# Reshaping a minibinder for a bacterial DinB-like protein

The target is a bacterial DinB-like domain-containing protein.

Target sequence: MIDVASALRAEVERAAVGFTRLTESEAVRDRGPGQWVKQEILGHLIDSAVNNHQRFVRAQLGNPFSGPGYDQHAWVQVQRYRERPWCELVELWVALNRHVAAVIERVPAEKLQTPCTIGDREPASLEWWMRDYVRHLRHHLEQIARE

Starting minibinder: MEFLKKLTREELEFYLKAYDYYMDPGKSPPVESNPAMYKRIAEKLRAFGLTMDNEDEIAEAIRKKLNQ

In silico complex, binder last:
């Protein structure tokens, strides 16, 4: 899916420029009760890249595909992203998404309609889940861009 | 929206909570696992031609109804 891979690459390159300008103090600034700081939002995007990489690969190896969800909040808490340097998280996130984009780009047309069941969610095509990955990523990039 | 009348309040609240957690887990509380509830809601929505492609619009409509 060249269009989804191109969209993902464009989002990552644009966001990386802004992330490089963000200071460590801005990345850890409290954003209100019960809200993640920017380091935690970016950490969640790292977790999303890791989990979706596995999904997109595994969905090409069987039909239909069924795989687990994950406890997104617990994953961020356990990994303690607030204690990680912002620049380190940015570098990892960029590298992971370049890899995910390469996987998405190379999915054969005959595999796009493979039914994928993730966690408790209803089945959707592999194509749907790859487009959803970019939709979810855009949402969180907008959160990081807001102060 | 006709689907809003066919779902129970519990189903509407579950869908919105699950959507909000999926889209924004940093601001929204976790949702208990409930595959049976997901399936019931999906079956009801399909009767109106609504699928996961409509997820954002469904959530918006539910949010408006629950704020009435």
């Amino acid at each position: 899916m060249i269009d989804v891979a191109s969209a993902l690459r464009a989002e990552v390159e644009r966001a990386a420029v802004g992330f490089t300008r963000l200071t460590e103090s801005e990345a850890v600034r409290d954003r209100g009760p019960g809200q993640w700081v920017k380091q935690e939002i970016l950490g969640h995007l790292i977790d999303s890249a890791v989990n979706n990489h596995q999904r997109f690969v595994r969905a090409q190896l069987g039909n239909p595909f069924s795989g687990p969800g994950y406890d997104q909040h617990a994953w961020v808490q356990v990994q303690r992203y607030r204690e990680r340097p912002w620049c380190e998280l940015v570098e990892l996130w960029v590298a992971l998404n370049r890899h995910v984009a390469a996987v998405i780009e190379r999915v054969p047309a005959e595999k796009l309609q493979t039914p994928c069941t993730i966690g408790d969610r209803e089945p959707a095509s592999l194509e749907w889940w790859m487009r959803d990955y970019v939709r979810h990523l855009r949402h969180h990039l907008e959160q990081i861009a807001r102060e | 929206m006709e689907f809003l009348k066919k779902l129970t309040r519990e189903e509407l609240e579950f869908y919105l909570k699950a959507y909000d957690y999926y889209m924004d887990p940093g601001k929204s509380p976790p949702v208990e696992s409930n595959p049976a509830m997901y399936k019931r809601i999906a079956e009801k929505l399909r009767a109106f031609g609504l699928t996961m492609d409509n997820e954002d619009e469904i959530a918006e409509a539910i949010r408006k109804k629950l704020n009435q």

All structures and binding effects here are computed estimates that only experiments could confirm.

## The binder's second helix and its neighbours

The first step applies p.Met23Ala + p.Pro35Arg to the starting binder, our initial template. Met23 packs against target Arg135 and His139, with its backbone hydrogen-bonded to His139 and His140, while Pro35 rests on target Asp120. Per the model, the pair probably impairs recognition severely, so the template stays. No reliable complex emerges. Alanine removes most of a packing side chain and arginine replaces a rigid ring, and either could be responsible.

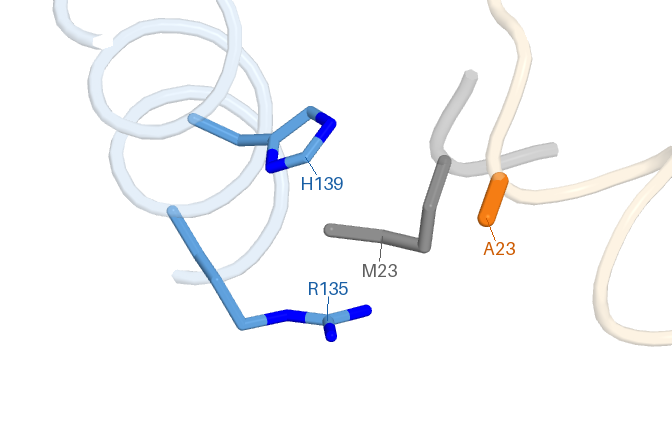
p.Met23Ala overlaid on the template's pose near target Arg135 and His139, with the old side chain gray, the new one orange and target residues blue. Dashes in these pictures mark polar contacts in a single prediction; the text counts only contacts that most of the models share.

## Around target Trp128

Next comes p.Met52Ile + p.Asp53Trp + p.Glu55Met. Met52 lies against target Glu122, Ala124, Trp128 and Trp129, and Asp53 hydrogen-bonds to that same Trp128. Glu55 forms salt bridges with target Arg121 and Arg135 but sits near the like-charged Asp132. Predicted affinity turns out much higher, and this variant becomes the template.

Ile52 keeps the old contacts except Trp129, Trp53 spreads over target Glu127, Trp128 and Arg131, and Met55 also meets Trp128. Burying this aromatic surface and relieving charge repulsion plausibly outweigh the lost polar bonds, though no single replacement can take the credit.

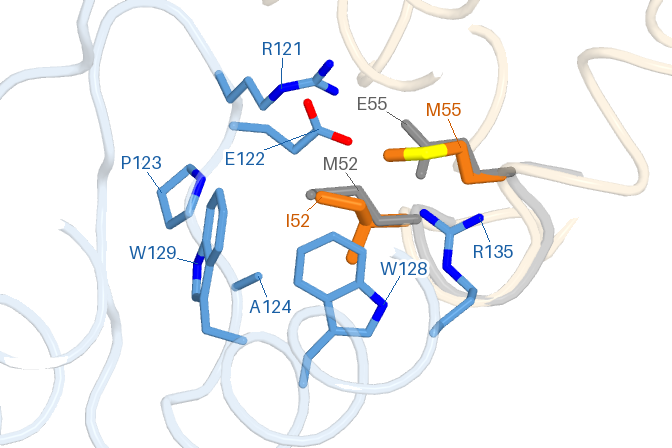
p.Met52Ile and p.Glu55Met near target Arg121, Glu122, Trp128 and Arg135.

## The second helix and the loop after it

In p.Tyr21Phe + p.Pro25Arg, Tyr21 starts out hydrogen-bonded to target Asp71 and the backbone of Gln72 and His73, and packed on His73. Pro25 nestles against target Trp36, His44 and Gln72. This variant is thought to leave the binder far less able to bind, and is dropped. Its placement is uncertain. Phenylalanine lacks the hydrogen-bonding hydroxyl, and arginine may be too long for proline's niche.

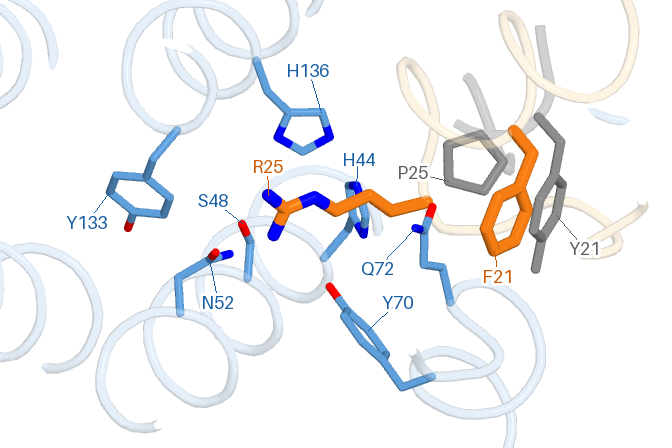
p.Pro25Arg and p.Tyr21Phe overlaid on the template's pose near target His44 and Gln72.

The step p.Tyr22Leu + p.Asp24Met changes Tyr22, which packs on target Arg121 and Asp132 and hydrogen-bonds to the latter, and Asp24, which hydrogen-bonds to target His139 and Gln143. The prediction is much looser binding, so neither is kept. The model finds no convincing arrangement, perhaps because greasy side chains cannot replace those polar bonds.

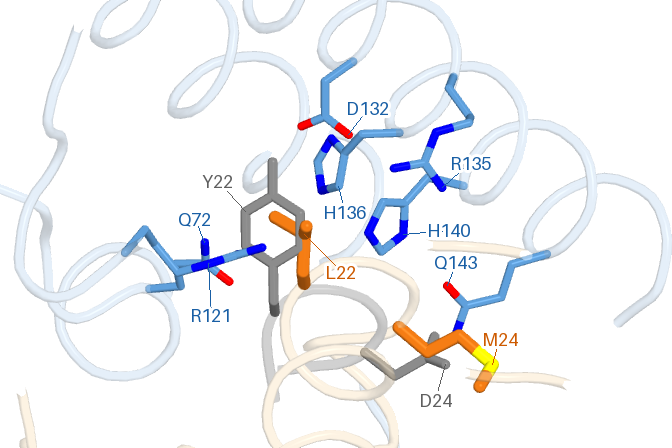
p.Tyr22Leu and p.Asp24Met near target Asp132 and Gln143.

With p.Asp24Thr + p.Ser33Gln + p.Asp56Glu, the links involved are Asp24's hydrogen bonds, Ser33's hydrogen bond to target Asp120 and Asp56's salt bridge with target Arg135. One would expect this variant to bind far more weakly than the template, which stands. No dependable pose is found. All the new residues are polar, and Glu56 even keeps its charge, suggesting that reach and geometry matter somewhere in this set.

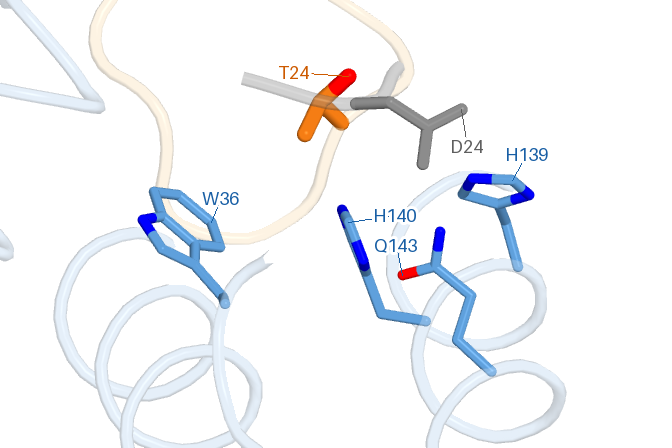
p.Asp24Thr overlaid on the template's pose near target His139 and Gln143.

## Beside target Asp120

The pair p.Phe3Trp + p.Tyr38His alters Phe3, which has no steady target contact, and Tyr38, which packs on target Asp120 and Arg121. In the prediction this form performs better than the template and replaces it. Trp3 still makes no lasting contact, and His38 keeps only Asp120. A smaller ring might suit this charged loop, but the contacts do not explain the gain.

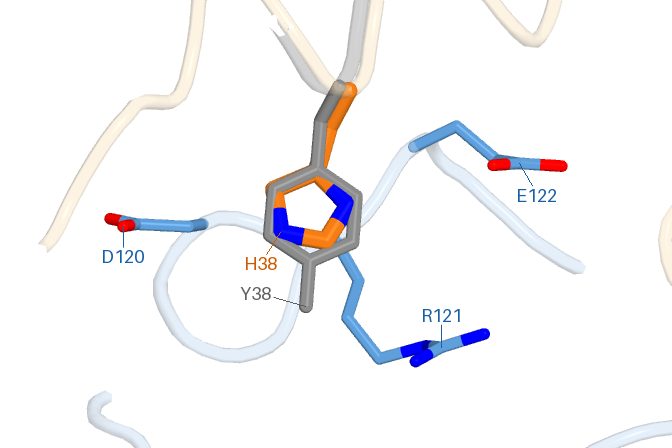
p.Tyr38His beside target Asp120, Arg121 and Glu122.

## From target Trp36 to Arg135

In p.Gly26Phe + p.Asp56Tyr, Gly26 only grazes target Gly34, Gln35, Trp36 and His73, while Asp56 pairs with target Arg135. Per the model, these replacements probably damage recognition badly, and both are discarded. The binder has no settled position. Tyrosine cannot form the salt bridge, and phenylalanine may crowd the loop or restrict its backbone.

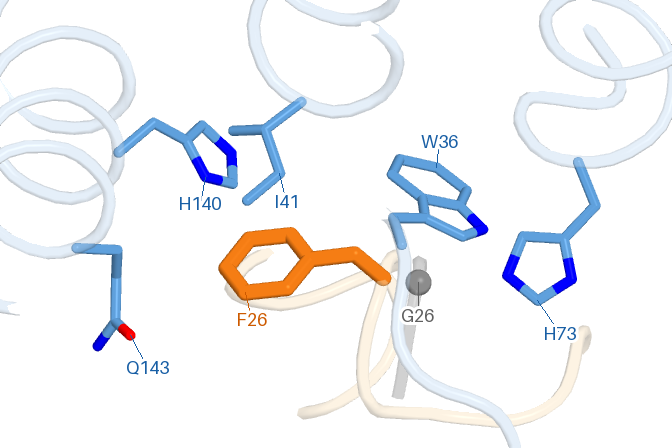
p.Gly26Phe near target Trp36 and His73.

The step p.Tyr22Asn + p.Asp56Ser concerns Tyr22, which packs on and hydrogen-bonds to target Asp132, and again Asp56's salt bridge. Computed affinity comes out much lower, leaving the template unchanged. No trustworthy complex forms. Asparagine lacks tyrosine's ring and reach, and serine lacks aspartate's charge, so polarity alone seems insufficient.

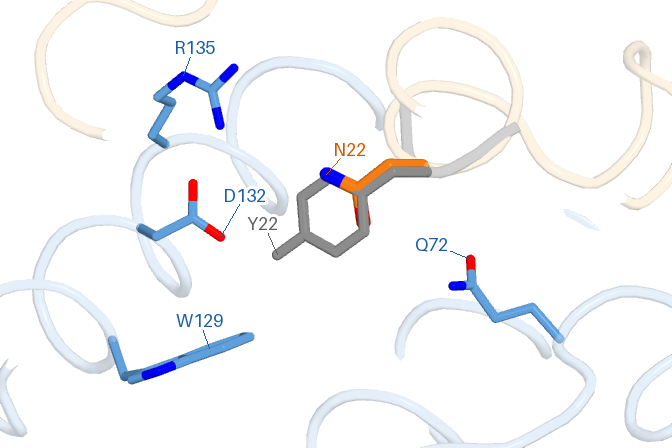
p.Tyr22Asn overlaid on the template's pose near target Asp132 and Arg135.

## Target residues 71 to 73 and other contact patches

For p.Tyr21Thr + p.Ile52Leu, recall that Tyr21 bonds to target Asp71, Gln72 and His73, while Ile52 packs on target Glu122, Ala124 and Trp128. The variant is predicted to be less able to bind and is set aside. Thr21 merely brushes Gln72. Leu52 loses Ala124 but makes a backbone hydrogen bond to Trp128, and binder Pro25 gains one to His73. These bonds apparently fail to make up for the losses.

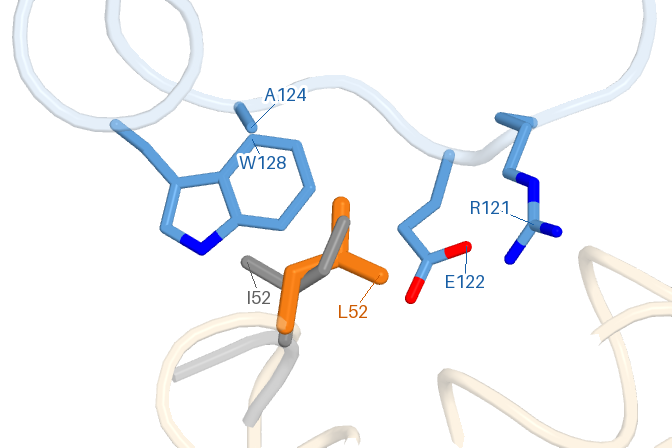
p.Ile52Leu near target Glu122, Ala124 and Trp128.

Then p.Tyr21Leu + p.Asn34Met revisits that tyrosine along with Asn34, whose backbone hydrogen-bonds to target Asp120. The modelled binding is far looser, and the template holds. Leu21 scarcely reaches target Gln72 and His73, and Met34 hardly meets Asp120. Binder Tyr22 gains packing and a backbone bond with target His136, and Pro25 a backbone bond with His73, but these seem poor substitutes.

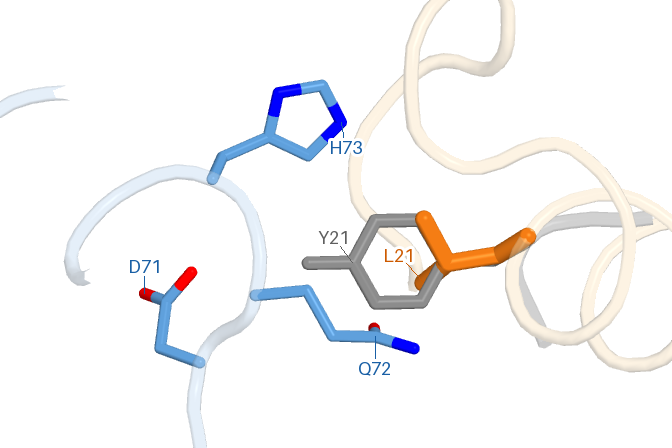
p.Tyr21Leu near target Asp71, Gln72 and His73.

In p.Pro25Val + p.Asp56Val, the original contacts are Pro25's packing on target Trp36, His44 and Gln72 and Asp56's pairing with target Arg135. One would expect much weaker binding than with the template, so the pair is rejected. The complex cannot be placed reliably. Valine is close to proline in size but does not lock the backbone, and at position 56 it removes the charge.

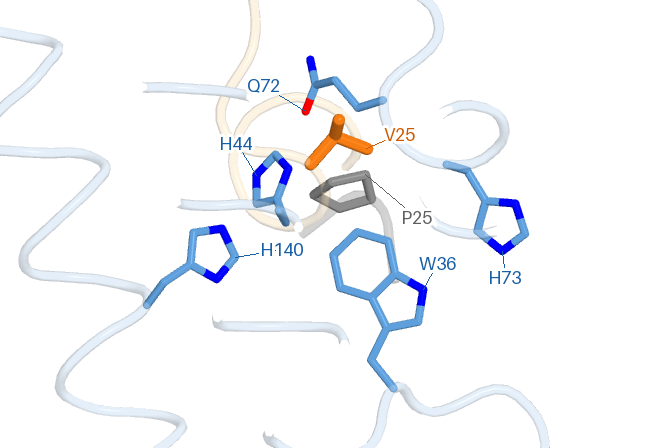
p.Pro25Val overlaid on the template's pose near target Trp36, His44 and Gln72.

The step p.Tyr21Asn + p.Lys27Tyr + p.Met55Trp replaces the hydrogen-bonding Tyr21, the Lys27 that skims target Gly34, Gln35 and Gln143, and the Met55 that rests on target Trp128. This form is predicted to perform far worse than the template and goes no further. Tyr27 packs on target Gln35 and Trp55 adds target Arg135, but Asn21 only grazes target Gln72. Losing the tyrosine's bonds is a likely cost, although the added bulk may also hurt.

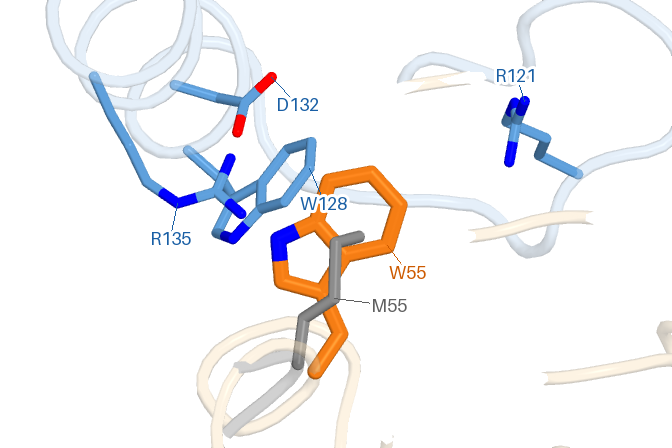
p.Met55Trp near target Trp128 and Arg135.

## The binder's loops

In p.Asp24His + p.Gly26Lys, Asp24 packs on target His139 and hydrogen-bonds to it and Gln143, while Gly26 lies lightly against the target's Trp36 region. Per the model, the pair probably impairs recognition greatly, and the template remains. No clear pose results. The loop loses an acid and gains bulk and positive charge, which may suit this histidine-rich surface poorly.

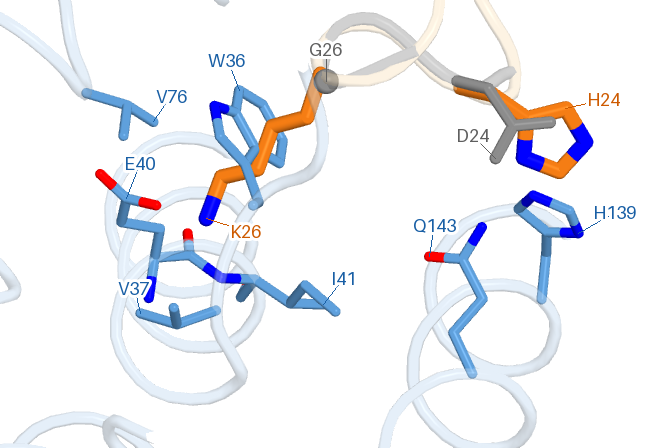
p.Gly26Lys and p.Asp24His overlaid on the template's pose near target Trp36, His139 and Gln143.

The pair p.Pro35Glu + p.Ile52Pro changes Pro35, which leans on target Asp120, and Ile52, which covers target Glu122, Ala124 and Trp128. Predicted affinity turns out about the same, so the template is retained. Glu35 still packs on Asp120, and Pro52 keeps isoleucine's partners while making a backbone hydrogen bond to Trp128. Both positions seem to have some latitude, unless opposing effects cancel.

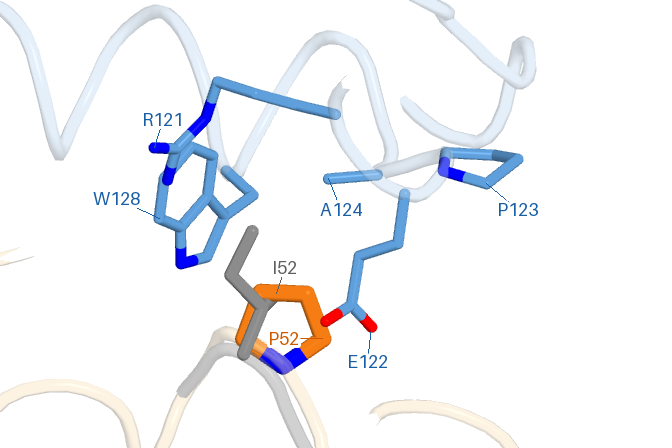
p.Ile52Pro near target Glu122, Ala124 and Trp128.

With p.Lys27Thr + p.Glu32Lys, the old residues contribute little contact: Lys27 skims the target around Gln35, and Glu32 has no steady partner. The variant is thought to leave the binder better able to bind, and becomes the template. Thr27 packs on target Gln35, while Lys32 has no lasting contact. A short side chain may settle more readily at 27, but the charge reversal at 32 could contribute indirectly.

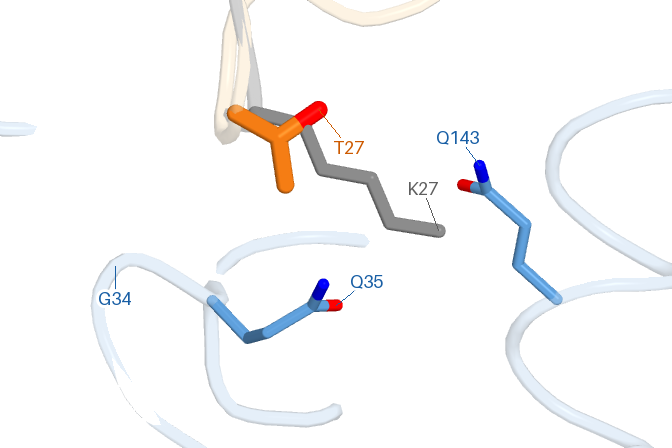
p.Lys27Thr near target Gly34, Gln35 and Gln143.

## Along target Arg135 and His139, and toward Glu122

The step p.Met23Asn + p.Asp24Glu alters Met23, which packs on target Arg135 and His139, and Asp24, which bonds to target His139 and Gln143. Here the model predicts much looser binding, and neither is adopted. Asn23 hydrogen-bonds to Arg135 and keeps the backbone bond to His139, but loses the packing and the bond to target His140. Glu24 hardly touches His139, suggesting that the right charge at the wrong length is not enough.

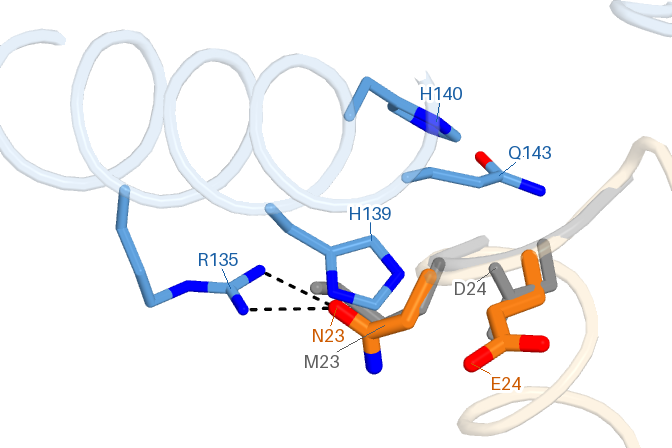
p.Met23Asn and p.Asp24Glu near target Arg135, His139, His140 and Gln143.

In p.Ala42Lys + p.Asp56Phe, Ala42 sits against target Glu122 and Asp56 pairs with target Arg135. One would expect this variant to bind far more weakly, so the template continues. The model offers no credible placement. Lysine could in principle pair with Glu122, but it may lack room, and phenylalanine forfeits the existing salt bridge.

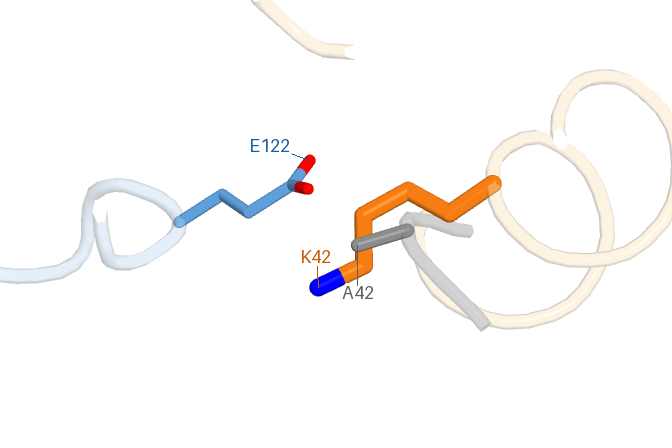
p.Ala42Lys beside target Glu122.

The pair p.Asp24Ser + p.Ile52Leu again involves Asp24's bonds to target His139 and Gln143 and Ile52's packing on target Glu122, Ala124 and Trp128. This form is computed to perform worse than the template and is not kept. Ser24 only brushes its partners, and Leu52 again loses Ala124 while retaining the backbone bond to Trp128 that Ile52 now also makes. Either loss could explain the decline.

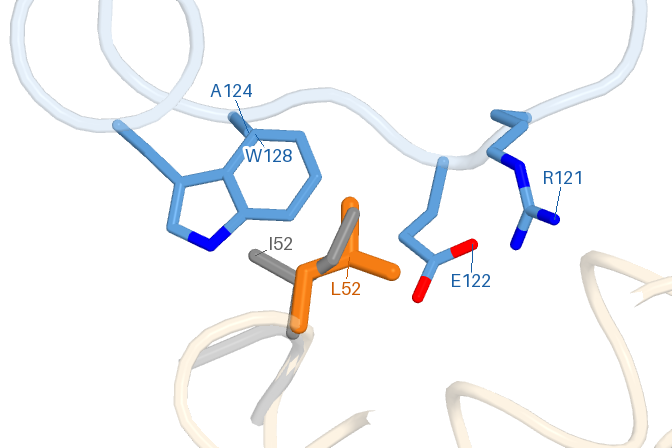
p.Ile52Leu near target Glu122, Ala124 and Trp128.

In p.Met23Glu + p.Ser33Gln + p.Met55Asp, Met23 rests on target Arg135 and His139, Ser33 hydrogen-bonds to target Asp120, and Met55 packs on target Trp128. Per the model, the combination probably impairs recognition heavily, and it is discarded. No firm pose emerges. Acids replace nonpolar packing residues and might be repelled by target Asp132, while Gln33 may overshoot its partner.

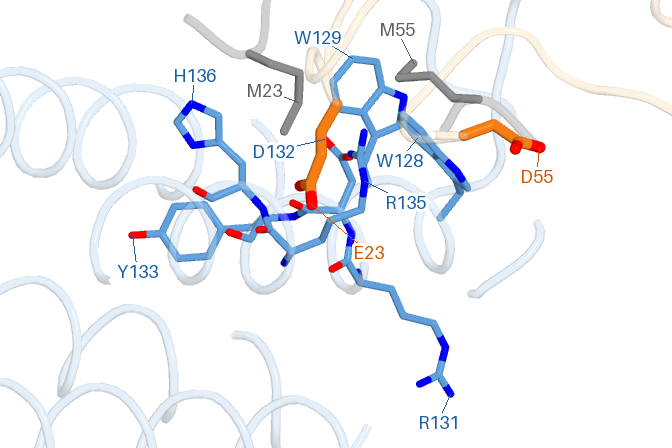
p.Met23Glu and p.Met55Asp overlaid on the template's pose near target Trp128, Asp132 and Arg135.

## What the target asks of a binder

The best design carries p.Phe3Trp + p.Lys27Thr + p.Glu32Lys + p.Tyr38His + p.Met52Ile + p.Asp53Trp + p.Glu55Met. It is predicted to bind far better than the starting binder, with a confidently modelled interface.

Final sequence: MEWLKKLTREELEFYLKAYDYYMDPGTSPPVKSNPAMHKRIAEKLRAFGLTIWNMDEIAEAIRKKLNQ

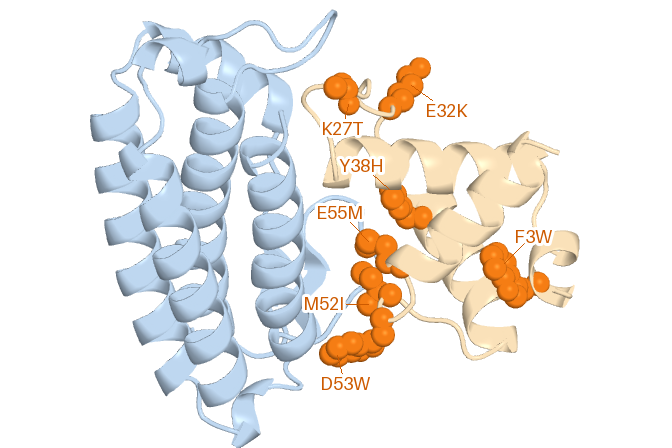
The final complex, with the target pale blue, the binder pale orange and side chains that differ from the start as orange spheres.

The predictions favor keeping binder residues 21 to 26 intact: Tyr21 for target Asp71 to His73, Tyr22 for target Asp132, Met23 against target Arg135 and His139, a short acid at 24 for target His139 and Gln143, proline at 25 against target Trp36, and glycine at 26. They also favor Asp56 opposite target Arg135. Every variant altering these positions fares worse, although each carries more than one replacement, so individual roles remain inferred.

The largest predicted gain comes from surrounding target Trp128 with nonpolar side chains: isoleucine at 52 (proline also seems tolerated), tryptophan at 53 and methionine at 55. Around target Asp120 and Glu122, the favored binder keeps Ser33, Asn34 and a small Ala42, with histidine at 38, while threonine at 27 meets target Gln35.

The predictions argue against placing acids near target Asp132, crowding binder positions 25 and 26, and changing the length of a side chain that already makes a well-placed polar bond.